User: A lysine in a loop of my target, the methionine--tRNA ligase from the Patescibacteria group, is held by acidic side chains of an antibody Fv. What should a binder offer this lysine and its surroundings?

The target sequence, possibly one domain of the enzyme: MISYEDFKKVDLKTATIEKAEAVEGSEKLVRLEINVGSEKRQIVAGVIKNYPPETLTGKQIIIVANLEPKKLMGLESQGMLLAVDSPDGPILLTPDKKVEDGAIIK

The starting Fv: VH: EVQLQQSGAELVRPGALVKLSCKASGFSVTELPIHWVKQRPEQGLEWIGWIFLAKGRIIYDPRFRGKASITADTSSNTAYLQLSSLTSEDAAVYYCATDNYNSPISLAYWGQGTTLTVSA VL: DIQMTQSPSSLFASLGGKVTITCKASQDVEREVAWFQHKPGKGPRLLIHYGSFLVPGIPSRFSGSGSGRDYSFSISNLEPEDIATYYCLQDLGYITFGGGTKLEIK

Computed backbone of the complex, before any changes:
Amino acid sequence: MISYEDFKKVDLKTATIEKAEAVEGSEKLVRLEINVGSEKRQIVAGVIKNYPPETLTGKQIIIVANLEPKKLMGLESQGMLLAVDSPDGPILLTPDKKVEDGAIIK
Amino acid sequence: EVQLQQSGAELVRPGALVKLSCKASGFSVTELPIHWVKQRPEQGLEWIGWIFLAKGRIIYDPRFRGKASITADTSSNTAYLQLSSLTSEDAAVYYCATDNYNSPISLAYWGQGTTLTVSA
Amino acid sequence: DIQMTQSPSSLFASLGGKVTITCKASQDVEREVAWFQHKPGKGPRLLIHYGSFLVPGIPSRFSGSGSGRDYSFSISNLEPEDIATYYCLQDLGYITFGGGTKLEIK
């Protein structure tokens, strides 16, 4: 079990995908430009087989905003979106109703 | 039922060109990517590339650019691998493969393989 | 290119036993790892996808695990039909295979 203090260390925020592009050389990765309210970021995520890039623009997602950046296929990813880990590939978590970008999730 | 039927064994001379075929049934070659994979004797598997007609894309591993050409013909529902300037290094078994139709599972179905022999 | 370093290159095991094969990727591959069985004269057979999900119809004595760069594949309760060469692959980027593991059962 974790404490509530431990859970609070994870910075969960809403974001809107403003741009989505396939990553050259990958069947899995999409490069996302997202609006987190206070800033804009780049996320690289392995969702393309369930979510063609053209279906992603305008969609809201939930991200972990305070992860260390990492590189995937030479592209910097500044956070991690949340998705259900399924045998049929990742399924995005989204707010049930439209919300502000950068909203806090608890 | 997804099936991939590959053309028969080939015996060719160095410097020649060969075209291997992979006929799809149970799906259209326009709907799923068709991958090509090389296996040399006593060695592992090497991905050559794929063609995905629905996305208008043909992608090659850099090691096979200039050696391999992947095409497909929608009227015959067949993908092709052409290999040029053949050498002994090209002697191998070549497989075609495709993804699962209803889920994002790559290389789910494979053909039986085509043996390519290169000799003088 | 993302490299997959597979160990060991060959194994000897007893009927009813268990073996474990590992693959280490040269970079984080986000669990985009699959495991294949290959017997002479046939095309490879997909066993495990996305690091740990068993393909429908594959016996549960096959298993996979791992994250990041480090992945493992195990066969328990070994049967004679398990004599084969096994490969990992990653498909986050251009597809690359591990070097293979030849399994012998004595």

Reply: That lysine is target K28, which forms salt bridges with light E32 and D91, numbering sequentially along each chain. The light chain also meets target K70, L72, M73 and the stretch from D85 to P87, while the heavy chain reaches E27, K49 and D88. All structures and binding effects here are computed, with no experimental measurement behind them. Each design is compared with the parent sequence, meaning the best so far.

User: Heavy I105, in CDR-H3, has no lasting contact with the target. What does I105K do?

Reply: The modelled interaction is essentially unchanged. The lysine finds no partner either, so its charge seems to go unused. The parent sequence stays.

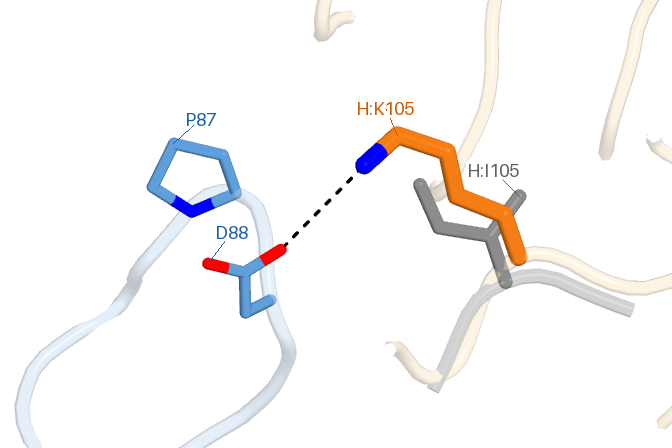
Heavy I105K near target P87 and D88, with the old side chain in gray, the new one in orange and target residues in blue. Here and below, any dashes link polar atoms that lie close in one sampled model; the description keeps to bonds found in a majority of the models.

User: Light E30, in CDR-L1, makes a salt bridge with target K70 and rests against L72. How does E30L fare?

Reply: It ranks far higher and becomes the parent sequence. Leucine gives up the salt bridge but stays against L72, and light Y50 gains contact with target G89 and P90, though a few contacts elsewhere lapse. A nonpolar neighbor probably suits L72 better than a carboxylate does, and an exposed salt bridge may be cheap to lose.

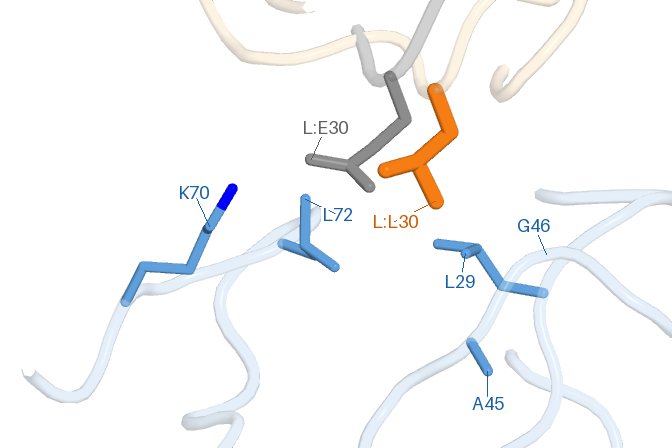
Light E30L with target L29, A45, G46, K70 and L72.

User: Neither heavy P33 in CDR-H1 nor heavy F52 in CDR-H2 engages the target. What about P33Y/F52L?

Reply: The modelled interaction gets much weaker. Y33 only grazes target K49, and L52 reaches nothing. Heavy D99 pairs with K49 but also sits near the like-charged target E27, which loses its salt bridge to heavy R57. The bulky tyrosine may disturb the neighboring loops, although this design cannot separate the two replacements.

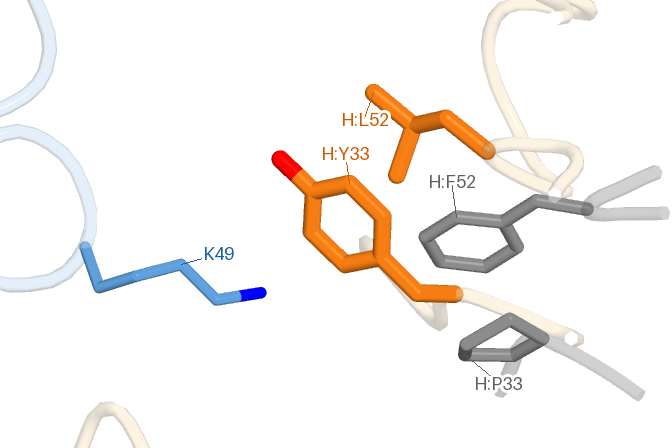
Heavy P33Y/F52L with target K49.

User: In the parent sequence, heavy R57 of CDR-H2 has that salt bridge with E27. And if we make R57H?

Reply: That is predicted to destabilize the complex. Histidine makes no dependable contact, probably because it is shorter than arginine and mostly uncharged. R57 stays.

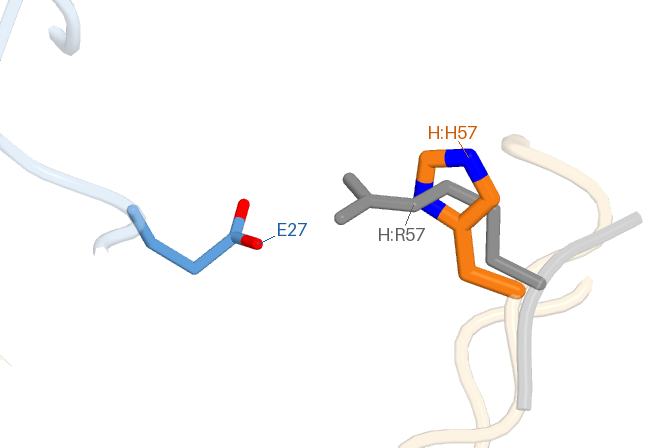
Heavy R57H with target E27.

User: Light G93, in CDR-L3, brushes target G25, S26 and M73. What happens with G93A?

Reply: The design ranks about level with the parent sequence and is not adopted. The added methyl group settles against M73, so there seems to be room for it but little to gain.

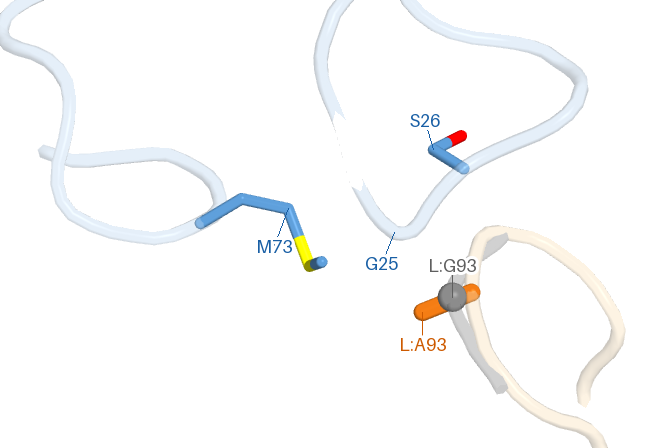
Light G93A with target G25, S26 and M73.

User: Heavy S103, in CDR-H3, just skims target D88. How does S103H compare?

Reply: There is no appreciable change in the modelled interaction, and serine stays. Histidine does form a hydrogen bond with D88, but that may merely replace one the aspartate makes with water.

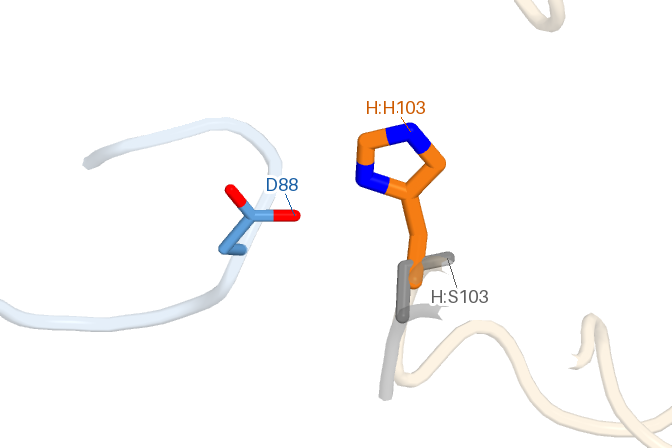
Heavy S103H with target D88.

User: Light F53, in CDR-L2, lies across target D85, S86 and P87. What is the effect of F53G?

Reply: It ranks lower. Glycine retains only a faint contact with P87, while light H49 loses its packing against P87 and light Y50 its packing against D85. The ring likely provides a flat cover for this stretch and supports its neighbors.

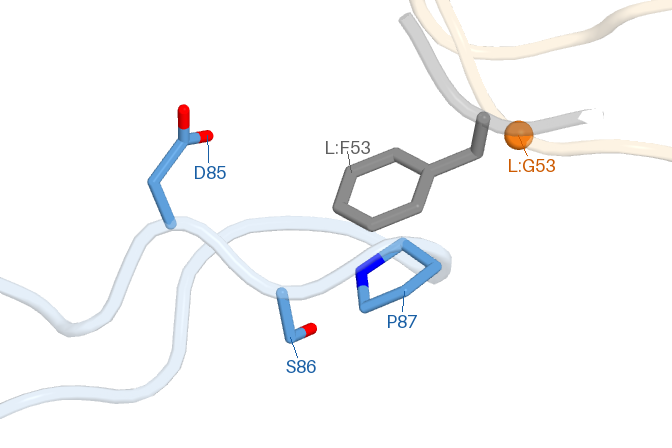
Light F53G with target D85, S86 and P87.

User: Light E32, in CDR-L1, lies along target K28 and pairs with its charge. What does E32D give?

Reply: A weaker modelled interaction. Aspartate keeps both the packing and the salt bridge, but light L92 loses contact with K28 and light Y50 with G89. Charge alone is apparently not enough, and the shorter side chain may fit the space less well.

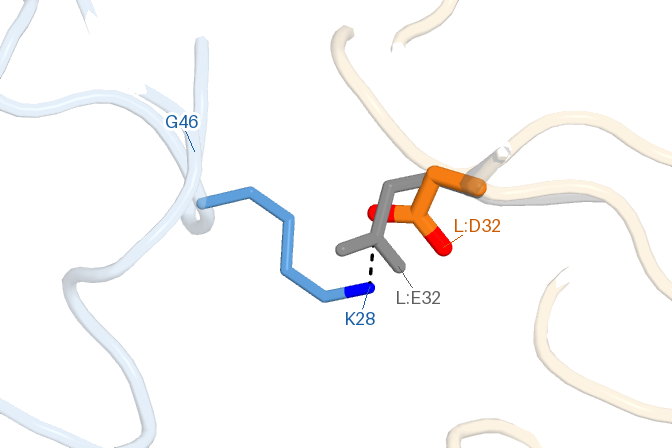
Light E32D with target K28 and G46.

User: Light Q27, also in CDR-L1, hydrogen-bonds to the backbone of target M73. How about Q27V?

Reply: The replacement is predicted to destabilize the complex, so Q27 remains. Valine is short and lacks a polar group, and it loses touch with the target. The missing hydrogen bond is the likely cost.

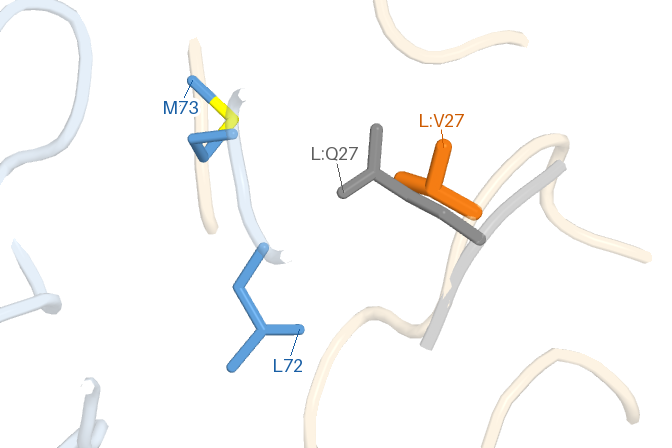
Light Q27V with target L72 and M73.

User: Suppose we combine heavy T30I with light E32Y. T30, in CDR-H1, is not in contact with the target, and E32 has its packing and salt bridge with K28.

Reply: The modelled interaction gets much stronger, and this design is the new parent sequence. Y32 lies against target K28 and G46 and hydrogen-bonds to the G46 backbone. Light D91 keeps its salt bridge with K28 and adds a backbone hydrogen bond to it. An aromatic ring plausibly suits the lysine's long carbon chain while D91 handles the charge. I30 touches nothing, which points toward the tyrosine, but the gain belongs to the pair.

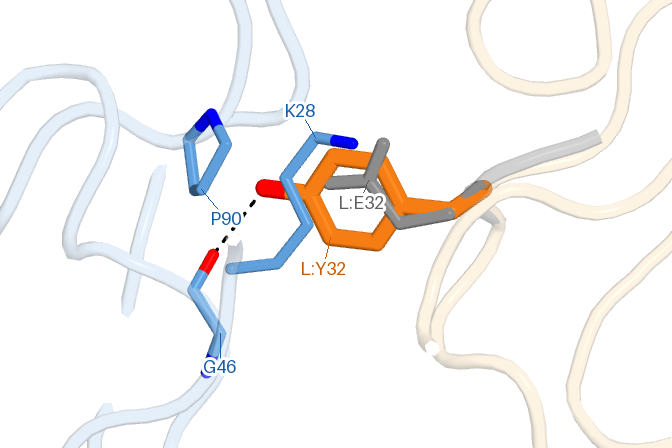
Light E32Y with target K28, G46 and P90.

User: Light Q27 now both hydrogen-bonds to M73 and rests against it, and light F53 still covers D85 to P87. Where does Q27M/F53L rank?

Reply: Far lower than the parent sequence. M27 contacts target L72 and M73 but lacks the hydrogen bond. L53 reaches only P87, and light R31 and H49 lose their packing against D85 and P87 respectively. Either replacement could be responsible.

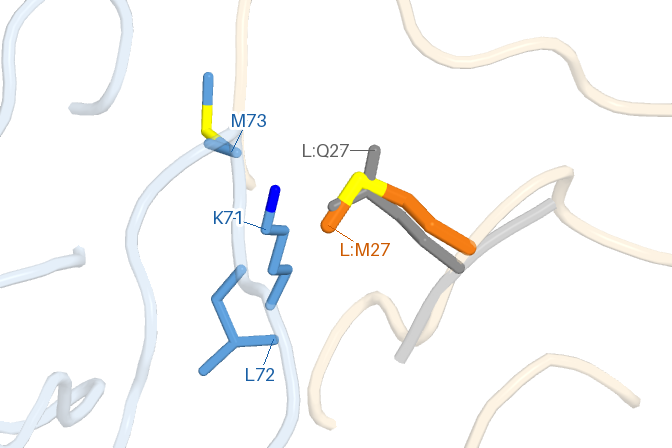
Light Q27M with target K71, L72 and M73.

User: What about heavy F52L with light G93A? F52 is still clear of the target, and G93 still brushes G25, S26 and M73.

Reply: The pair is predicted neither to stabilize nor to destabilize the complex noticeably, and is not kept. L52 makes no contact, and A93 meets M73 as light L92 lets go of it. Since F52L is tolerated here, P33Y looks the likelier cause of the earlier loss, although the parent sequence differs.

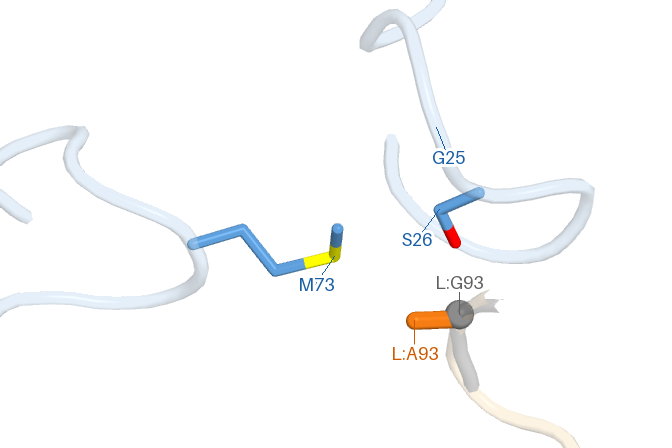
Light G93A with target G25, S26 and M73.

User: Light Y32 contacts K28 and G46. Light L92, in CDR-L3, touches target K28, L29 and M73 and makes a backbone hydrogen bond with S26. What comes of Y32I/L92N?

Reply: This design ranks much lower. The prediction does not settle on a reliable binding arrangement, so new contacts cannot be described. Changing both large side chains beside K28 may undo the center of the interface, but their separate shares are unknown.

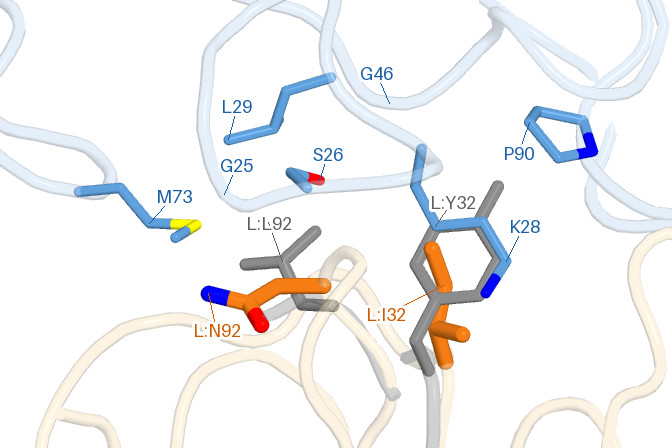
Light Y32I/L92N laid onto the parent sequence's pose, with target G25, S26, K28, L29, G46, M73 and P90.

User: And light G93A alone in the present parent sequence, where the glycine makes those glancing contacts with G25, S26 and M73?

Reply: The modelled interaction stays about the same. A93 again takes up contact with M73 while light L92 loses it, which looks like an even trade. Glycine remains.

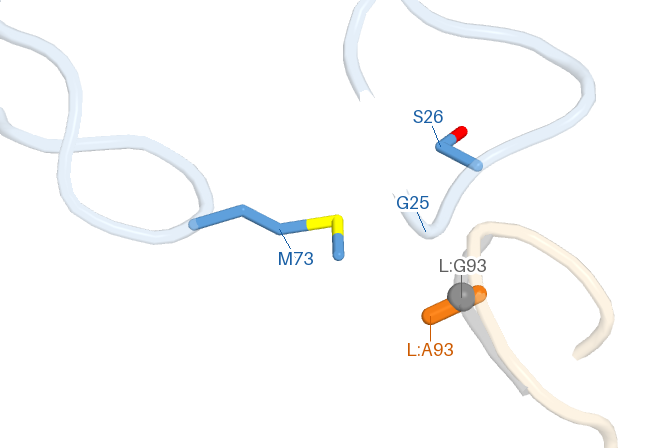
Light G93A with target G25, S26 and M73.

User: Take light F53Q/G93Y, replacing the ring over D85 to P87 and that same glycine beside G25, S26 and M73. What is predicted?

Reply: A large destabilization of the complex. Q53 contacts only P87, Y93 presses against G25 and M73, and the Fv shifts on the target. Heavy R65 gains a salt bridge with target E24, but light D28 and L30 leave L72, and light Q27 loses its hydrogen bond. Tyrosine may be too big where alanine fits, though the loss of F53 could also account for the result.

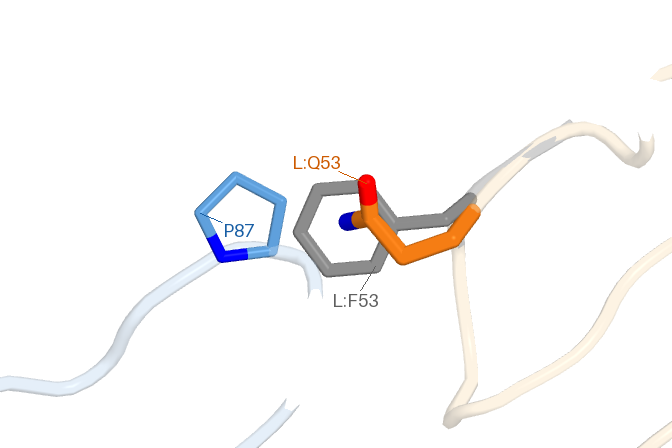
Light F53Q with target P87, the old binder laid onto the new pose.

User: How does light F53L do by itself, starting from the phenylalanine against D85, S86 and P87?

Reply: The modelled interaction gets much weaker, so F53L is enough to explain the fall seen with Q27M/F53L. Leucine holds only P87, and packing is lost between light R31 and D85, light H49 and P87, and light Y32 and G46. Being hydrophobic seems insufficient without the broad, flat ring. The contacts do not clearly explain why leucine costs more than glycine did in the earlier parent sequence.

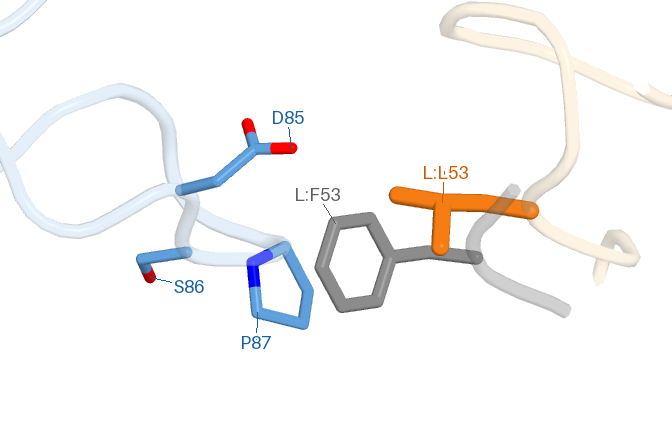
Light F53L with target D85, S86 and P87.

User: In CDR-L3, light D91 has a salt bridge and a backbone hydrogen bond with K28, and light Y94 grazes target G25. What does D91F/Y94A do?

Reply: It ranks lower, leaving the parent sequence in place. F91 sits against K28 without either polar interaction, and A94 grazes G25 much as tyrosine does. Losing the lysine's charge partner is the likelier cause, though neither replacement is isolated.

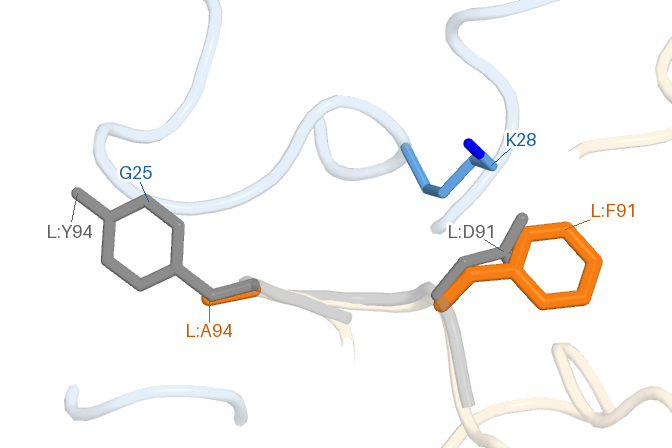
Light D91F/Y94A with target G25 and K28.

User: Light Y32 lies against K28 and G46 and bonds to the G46 backbone. How does Y32Q compare?

Reply: It is predicted to destabilize the complex greatly. Glutamine touches K28 and hydrogen-bonds to it, but does not reach G46. Light D91 loses its backbone hydrogen bond with K28, and light L92 its packing there. Together with the results for glutamate and aspartate, this suggests that the ring's bulk and reach matter more than a polar bond to the lysine.

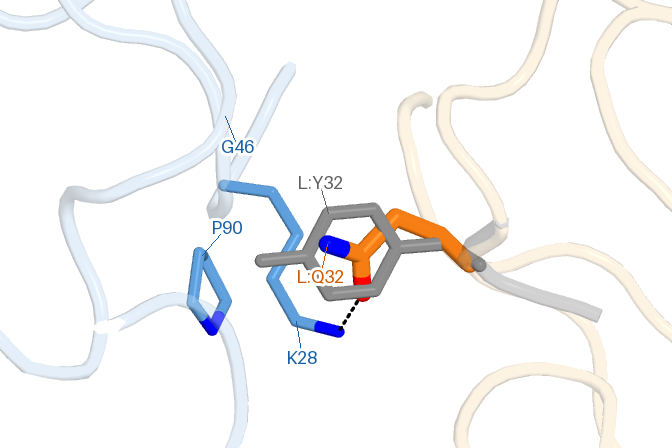
Light Y32Q with target K28, G46 and P90.

User: Which design is best overall?

Reply: The one carrying heavy T30I and light E30L/E32Y. It ranks far higher than the starting Fv, and its interface is predicted with confidence.

Its sequence: VH: EVQLQQSGAELVRPGALVKLSCKASGFSVIELPIHWVKQRPEQGLEWIGWIFLAKGRIIYDPRFRGKASITADTSSNTAYLQLSSLTSEDAAVYYCATDNYNSPISLAYWGQGTTLTVSA VL: DIQMTQSPSSLFASLGGKVTITCKASQDVLRYVAWFQHKPGKGPRLLIHYGSFLVPGIPSRFSGSGSGRDYSFSISNLEPEDIATYYCLQDLGYITFGGGTKLEIK

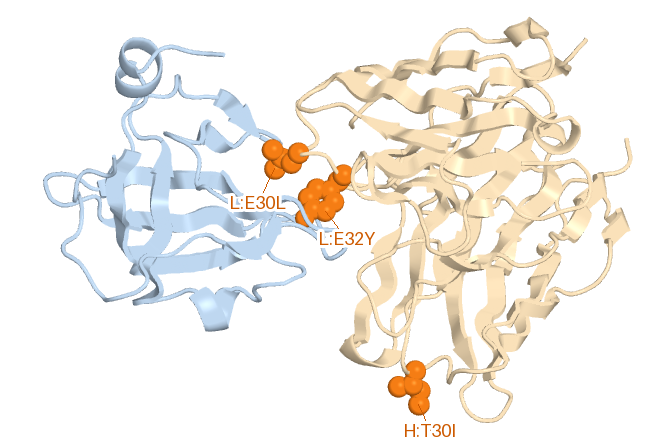
The whole final complex, with the target in pale blue, the binder in pale orange and side chains that differ from the start as orange spheres.

User: So what does this target want from a binder?

Reply: The predictions favor an interface carried mainly by the light chain. Around target K28, they favor a tyrosine at light 32 that also reaches the G46 backbone, an acid at light 91 and, less certainly, a leucine at light 92. Target L72 is suited by a nonpolar side chain at light 30, while light D28 pairs with K70. The stretch from D85 to P87 calls for the aromatic ring of light F53, with light R31, H49 and Y50 alongside. Long polar side chains are favored at light Q27, for the M73 backbone, and at heavy R57, for the charge of E27.

The predictions argue against giving up the rings at light 32 and 53, shortening those polar side chains and, more tentatively, adding bulk at heavy 33 or light 93. The replacements tried at heavy 103 and 105, and alanine at light 93, bring no predicted gain even when they add a contact.